The surface this binder covers is a patch of beta strands and flanking loops on an inclusion body protein from Flavobacteriaceae. It mixes small hydrophobic side chains with threonine and asparagine, and a proline-rich loop lies at one end.

Target sequence: MAKTINILSVIDVETILANKIPAGTATNPTSLGSYGTSDIYVYMITSRGYIDSADKNRADSELVIDANAGDTIQWELTCPGSGLQHDAIIAGVNPGSEPNPPSISTPVPVVTYRNIYDTAGLPGYQIVKQTDYCSNVLATGTTQYSISFQIMDNLGNSLGYYFWDPFVKVMNTEDYLRERKAYLKKQEAVV

Starting binder, a helical miniprotein of 65 residues: MRTLEELKAIAESGKPLSKEEYAEIMSQLQQHLNNAESEEEFLETIKIMEIANIVQWEQQKALKQ

Predicted starting complex, target first:
């Protein structure tokens, strides 16, 4: 049964700006890795059930997920305080040259419509149009790729384009379940 | 919304697609995948996606040279 794996990247815009990282352009974004490690600036998050057991950090800039052929990966991106003083907007997801061919399809932009609720209990909401990126899982494997984004201020000005180039490791779900079962057996033996 | 046979013909043609065209056919293939009535249809749809992706991937590699 195919599932959608939502990956949220959270950009620490305040630290990017405080470190005075030069602004890039849409066609030539600035590499965050050239200014320390991307772990300083980026958190990659998904449901814990999709995070591979080998991913010890669980929220660093190089998330490892478990998926099956036919699953969809959907990347979205935001920042703390999104829409208040700053926002971060996903601009691209692009596979690198390895592996050849990649284990996922070339990511493409998709338009989503989201309910943004204003108040718990007695909700009003707005339907907000947002562009995410989507890919299909075709096979297991590790794919290096880049995620690029634009920082905007609250006056509609661009503060530049930036990227980092994480790896995504795709494991077959049956192999994952086998490894998880073995892990739980080890925990029983310790008890 | 194209039929699975129309999508298969497009993928197997090997013709380069624009980024927009590729997104459209992959979206339609995903819909067929979600609605597959058998394991055979599911696996056939995956194979068509793989073919379309290989064509797109080779196109991207050529542009990066």
């Amino acid at each position: 049964m195919a599932k959608t794996i939502n990956i949220l990247s959270v950009i620490d815009v305040e630290t990017i700006l405080a470190n005075k990282i030069p602004a890039g352009t849409a066609t030539n974004p600035t590499s965050l890795g050239s200014y320390g490690t991307s772990d300083i600036y980026v958190y990659m998050i998904t449901s814990r059930g999709y995070i591979d057991s080998a991913d010890k950090n669980r929220a660093d800039s190089e998330l490892v997920i478990d998926a099956n052929a036919g699953d969809t990966i959907q990347w979205e991106l935001t920042c703390p305080g999104s829409g208040l003083q700053h926002d971060a907007i996903i601009a691209g997801v692009n596979p690198g040259s390895e592996p050849n061919p990649p284990s996922i399809s070339t990511p493409v932009p998709v338009v989503t419509y989201r309910n943004i609720y204003d108040t718990a209990g007695l909700p009003g909401y707005q339907i907000v149009k947002q562009t995410d990126y989507c890919s299909n899982v075709l096979a297991t494997g590790t794919t290096q790729y880049s995620i690029s984004f634009q920082i905007m201020d609250n006056l509609g000005n661009s503060l530049g384009y930036y990227f980092w180039d994480p790896f995504v490791k795709v494991m077959n779900t049956e192999d994952y379940l086998r490894e998880r079962k073995a892990y739980l057996k080890k925990q029983e033996a310790v008890v | 919304m194209r039929t699975l046979e129309e999508l298969k013909a497009i993928a197997e043609s090997g013709k380069p697609l624009s980024k927009e065209e590729y997104a459209e056919i992959m979206s339609q293939l995903q819909q067929h995948l979600n609605n597959a009535e058998s394991e055979e249809e599911f696996l056939e749809t995956i194979k068509i996606m793989e073919i379309a992706n290989i064509v797109q991937w080779e196109q991207q590699k050529a542009l990066k040279q």

On the binder's second helix, Y22 and A23 meet target V108, while Q30 hydrogen-bonds to target T72 and N136. On its third helix, N53 bonds to the backbone of target T106, and W57 lies against the proline-rich loop. All structures and binding outcomes here are computational estimates, and none has been measured. Each mutant is built on and compared with the reference, meaning the best design so far. Edits always name binder residues.

The first mutant is L33->K + I46->L + E50->K. Beforehand, L33 touches target G70, I46 target A69, and E50 target L138. The modelled interface improves greatly, and this mutant becomes the reference. K33 hydrogen-bonds to the target's G70 backbone, T72 and N136. L46 shifts to target G70, K50 stays on target L138, and binder F42 gains contact with target A2 and G70, although binder M26 and Q30 lose some contact. The lysine's new bonds are a plausible cause, but the three edits cannot be separated here.

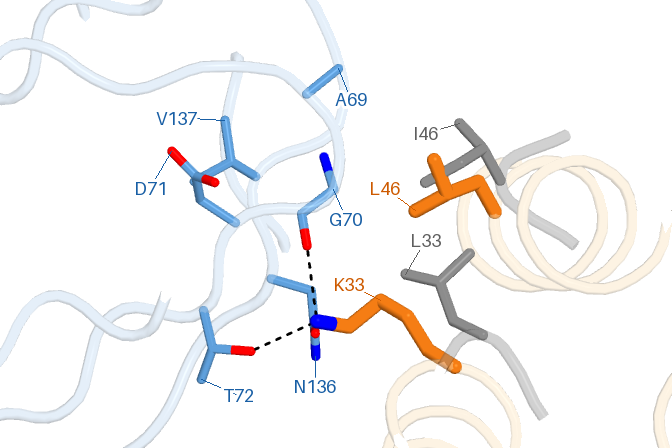
L33->K and I46->L near target A69, G70, T72 and N136, with old side chains gray, new ones orange and target residues blue. Throughout, dashed lines are the polar contacts of just the one model drawn; the description keeps to bonds found in a majority of the models.

In Q28->E + E58->N + A62->R, only E58 starts with any steady contact, a light brush against target N100. The mutant scores level with the reference, which stays. None of the new side chains engages the target, which probably explains why the changes in charge matter so little.

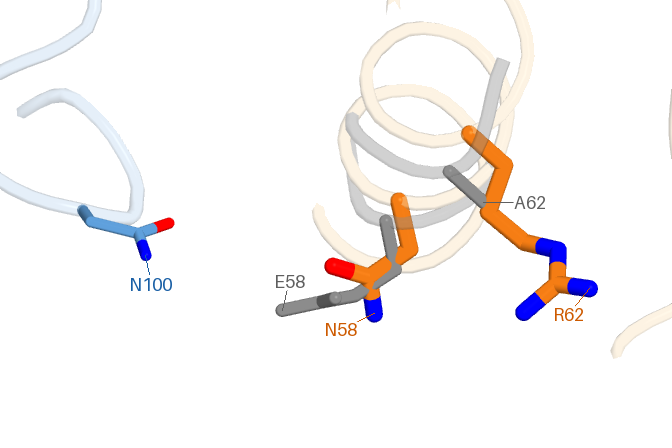
E58->N and A62->R, shown with target N100.

M49->Y puts an aromatic ring in place of a methionine resting on target N136. The edit is computed to be strongly unfavorable and is dropped. The binder can no longer be placed reliably, perhaps because a broad, rigid ring does not fit the space a flexible chain occupied.

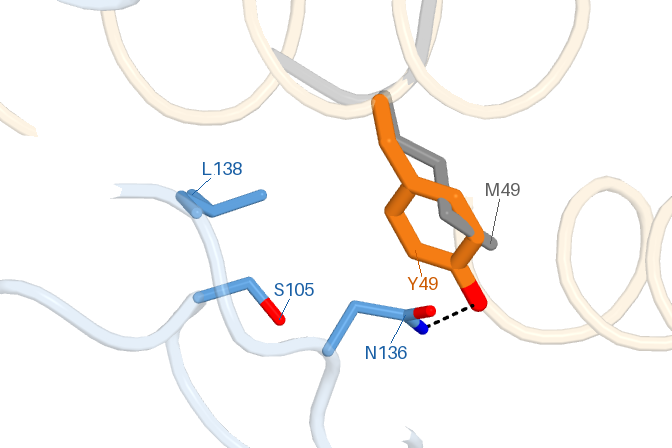
M49->Y near target S105, N136 and L138, with the old binder overlaid on the new pose.

Next is Q30->N + N35->Q + Q59->H. Q30 touches and hydrogen-bonds to target N136, while N35 and Q59 have no lasting partners. This mutant scores below the reference. N30 still touches target N136 but bonds to target T72 instead, and binder Q56 loses its hold on target T106. The shorter amide may reach its old partner poorly, though the other edits could contribute.

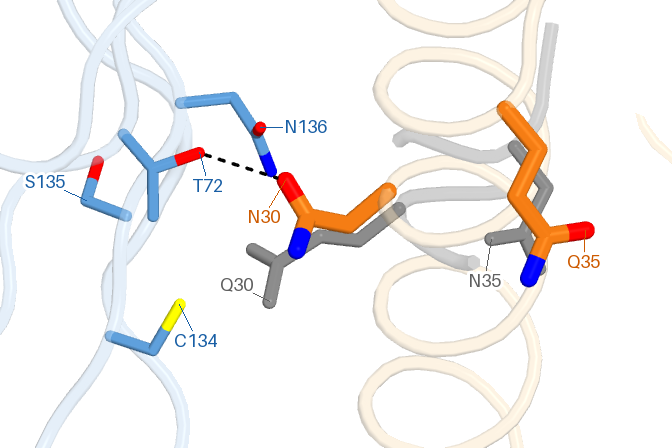
Q30->N and N35->Q with target T72, C134, S135 and N136.

M26->Q replaces a methionine that only grazes target S105 and N136. The change is expected to hurt, even though Q26 gains a hydrogen bond to target N136. The contacts alone do not explain this. One possibility is that the bond fails to repay the cost of stripping water from the amide.

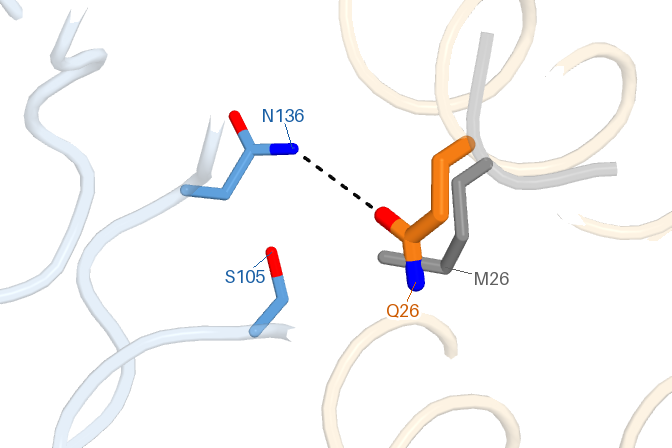
M26->Q beside target S105 and N136.

M49->L + I54->R + Q56->Y alters the third helix. M49 rests on target N136, I54 skims target P101, and Q56 touches and hydrogen-bonds to target T106. The combination is computed to be favorable, and all three edits enter the reference. L49 keeps the contact with target N136, R54 has no steady partner, and Y56 lies against target T106 without the hydrogen bond. Binder Y22 now bonds to the backbone of that threonine, and binder L46 reaches target A69. Better nonpolar packing may be responsible, but no single edit can take the credit.

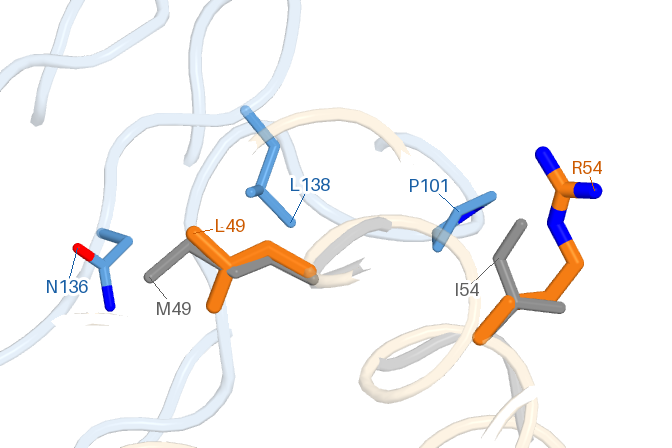
M49->L and I54->R with target P101, N136 and L138.

Consider Q30->N + K33->Q + W57->Y. Q30 bonds to target N136, and K33 to target G70, T72 and N136. W57 covers target S97, P101 and P102 and bonds to target N100. The modelled interface deteriorates sharply, leaving no dependable arrangement to inspect. Shortening three contacting side chains together may remove too much support.

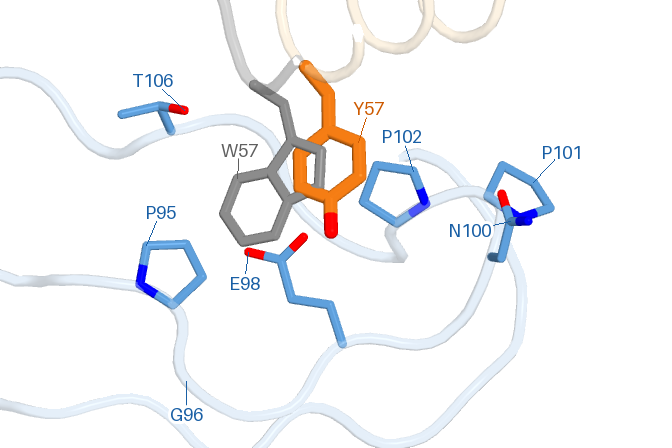
W57->Y among target P95, N100, P101 and P102.

A23->L enlarges an alanine that sits against target V108. The mutant scores far below the reference, and its position on the target becomes uncertain. Leucine suits valine chemically, so the likely problem is size: the helix seems to approach too closely for much more than a methyl group.

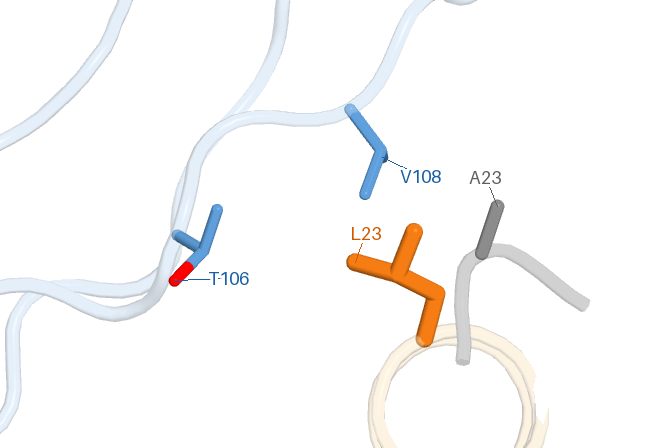
A23->L next to target T106 and V108.

In Y22->D + N34->S + F42->Y, the original Y22 lies over target T106 and V108 and bonds to the threonine's backbone. N34 brushes target T72, and F42 contacts target A2 and G70. These edits are expected to hurt badly, and no trustworthy complex emerges. Trading a large ring for a short, charged aspartate is a reasonable suspect, although the added hydroxyl at position 42 or the serine could also matter.

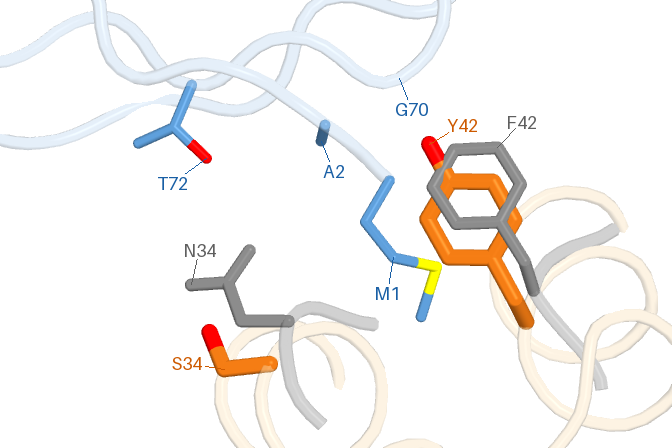
F42->Y and N34->S with target M1, A2, G70 and T72.

S27->L changes a second-helix serine that makes no consistent contact with the target. It scores above the reference and is carried forward. L27 reaches target V108 and V110, two valines on the same face of a strand. The leucine probably buries hydrophobic surface that serine is too short and polar to cover.

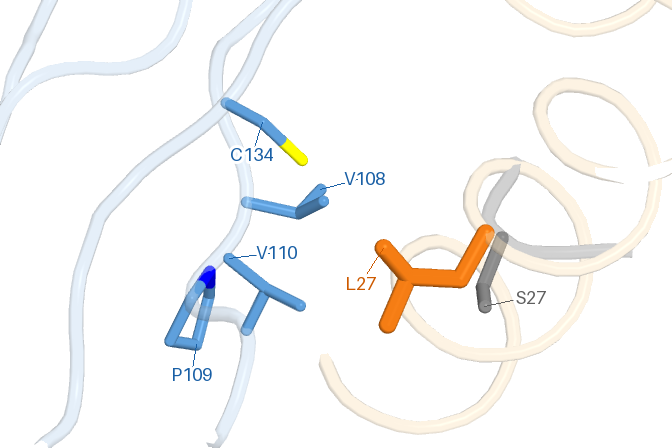
S27->L with target V108, P109, V110 and C134.

K50->M removes the charge from a side chain lying against target L138. The edit is computed to be neutral, so the reference keeps its lysine. M50 touches the same leucine, suggesting that the lysine's hydrocarbon stem already supplies what this contact needs.

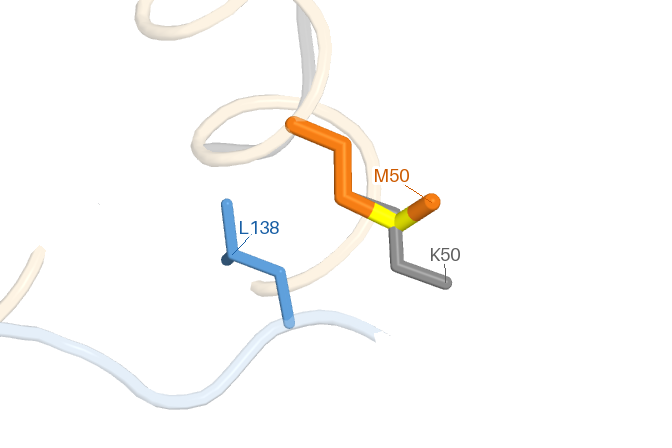
K50->M beside target L138.

Q30->H + N34->Y + W57->Y comes next. In the current reference, Q30 touches target T72 and bonds to target N136, N34 bonds to target T72, and W57 engages the proline-rich loop. The set is computed to be highly unfavorable. H30 bonds to target T72 but leaves target N136, Y34 finds no steady partner, and Y57 retains only target P102. Binder K33 gains a bond to the backbone of target D71 but loses packing against target N136, and binder K61 loses its bond to target N100. The damage plausibly reflects thinner contact at both the strands and the loop.

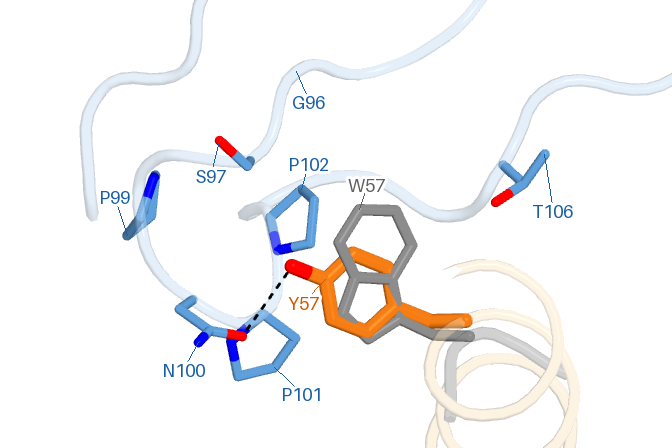
W57->Y with target S97, N100, P101 and P102.

Q30->S + L49->Q + N53->M acts on the middle of the interface. Q30 meets target T72 and N136, and L49 rests on the same asparagine. N53 touches target S105 and L138 while bonding to the target's T106 backbone. The mutant scores far below the reference and has no well-defined placement. Serine may be too short, glutamine too polar, and methionine unable to replace the amide's hydrogen bond, but their shares are unknown.

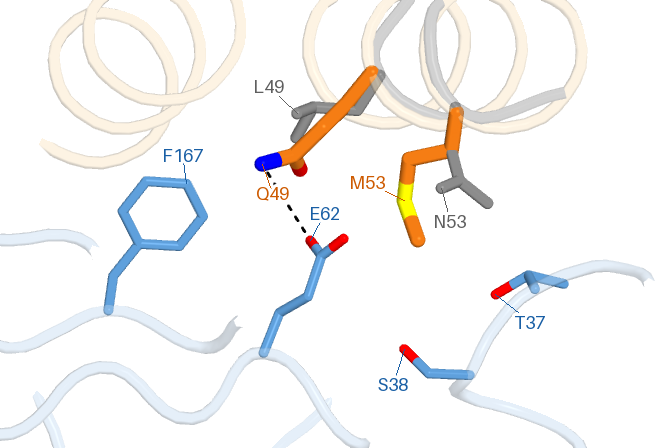
N53->M and L49->Q with target T37, S38, E62 and F167, the old binder overlaid on the new pose.

K50->E reverses the charge next to target L138 and restores the starting residue. The modelled interface is essentially unchanged, and the reference stands. E50 keeps the leucine contact. With lysine, methionine and glutamate faring alike, charge seems unimportant here, and the first mutant's gain more likely comes from position 33, position 46 or both.

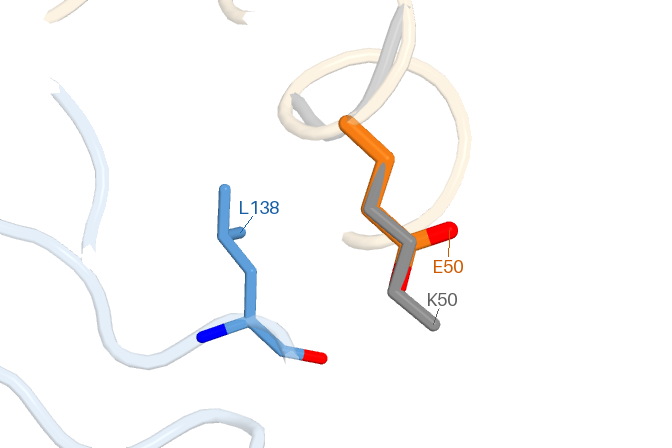
K50->E beside target L138, with the old binder overlaid on the new pose.

K33->N shortens the side chain that bonds to the target's G70 backbone, T72 and N136. This edit is expected to hurt and is not kept. N33 preserves only the backbone bond, and binder L46 loses contact with target G70. Lysine's length apparently lets it span partners that asparagine cannot reach together.

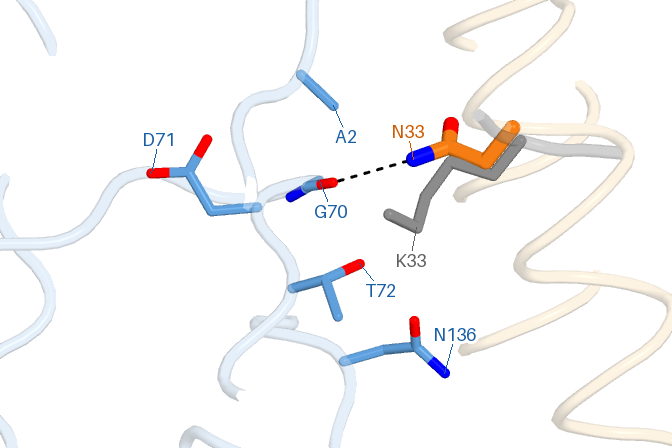
K33->N near target G70, D71, T72 and N136.

W57->Y now appears alone, replacing the indole that covers target S97, P101 and P102 and bonds to target N100. It scores about even with the reference, which retains tryptophan. Y57 keeps both prolines and the hydrogen bond, although contact with target S97 and the bond from binder K61 to target N100 disappear. Either ring seems adequate. The earlier losses involving W57->Y therefore probably arise from the accompanying edits at positions 30, 33 or 34, or from their combination with it.

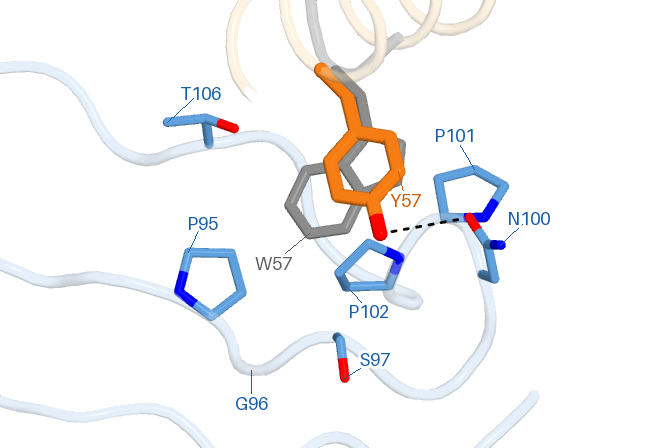
W57->Y alongside target S97, N100, P101 and P102.

In L27->R + K33->R + K61->E, L27 starts on target V108 and V110, K33 bonds to target G70, T72 and N136, and K61 bonds to target N100. The modelled interface deteriorates severely, and the new contacts cannot be assigned with confidence. A charge against the valines or a bulky guanidinium among the lysine's partners could be responsible, and the glutamate may contribute.

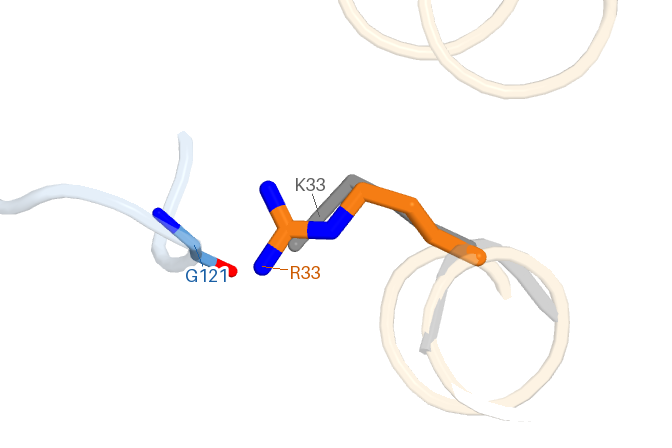
K33->R with target G121, the old binder overlaid on the new pose.

The best design overall carries S27->L + L33->K + I46->L + M49->L + E50->K + I54->R + Q56->Y. It scores far above the starting binder, and its interface is predicted with confidence.

Its sequence: MRTLEELKAIAESGKPLSKEEYAEIMLQLQQHKNNAESEEEFLETLKILKIANRVYWEQQKALKQ

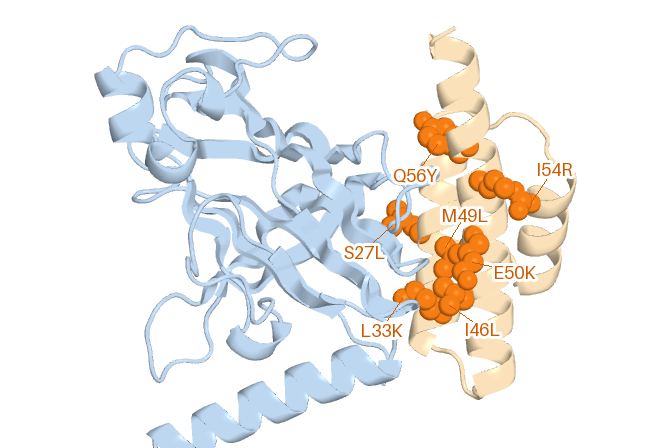
The whole final complex, with the target pale blue, the binder pale orange and side chains that differ from the start as orange spheres.

Against this target, the predictions favor a binder that pairs fitted hydrophobic contacts with polar side chains of sufficient reach. Over target V108 and V110, they favor a small alanine at binder position 23 and a leucine at 27. Around target G70, T72 and N136, they favor lysine at 33 and, on evidence from combined edits only, glutamine at 30, with the binder's nonpolar F42, L46 and L49 alongside. The best models also hold the backbone of target T106 through binder Y22 and N53, with Y56 against the same threonine, though none of these is tested alone. For the proline-rich loop, they favor an aromatic ring that can hydrogen-bond at binder position 57, either tryptophan or tyrosine.

Binder positions 28, 50, 58 and 62 appear tolerant of the changes tried. The predictions argue against bulk at 23, tyrosine at 49, glutamine at 26 and a short amide at 33. They also suggest caution about shortening position 30 or placing charges against the target's valines.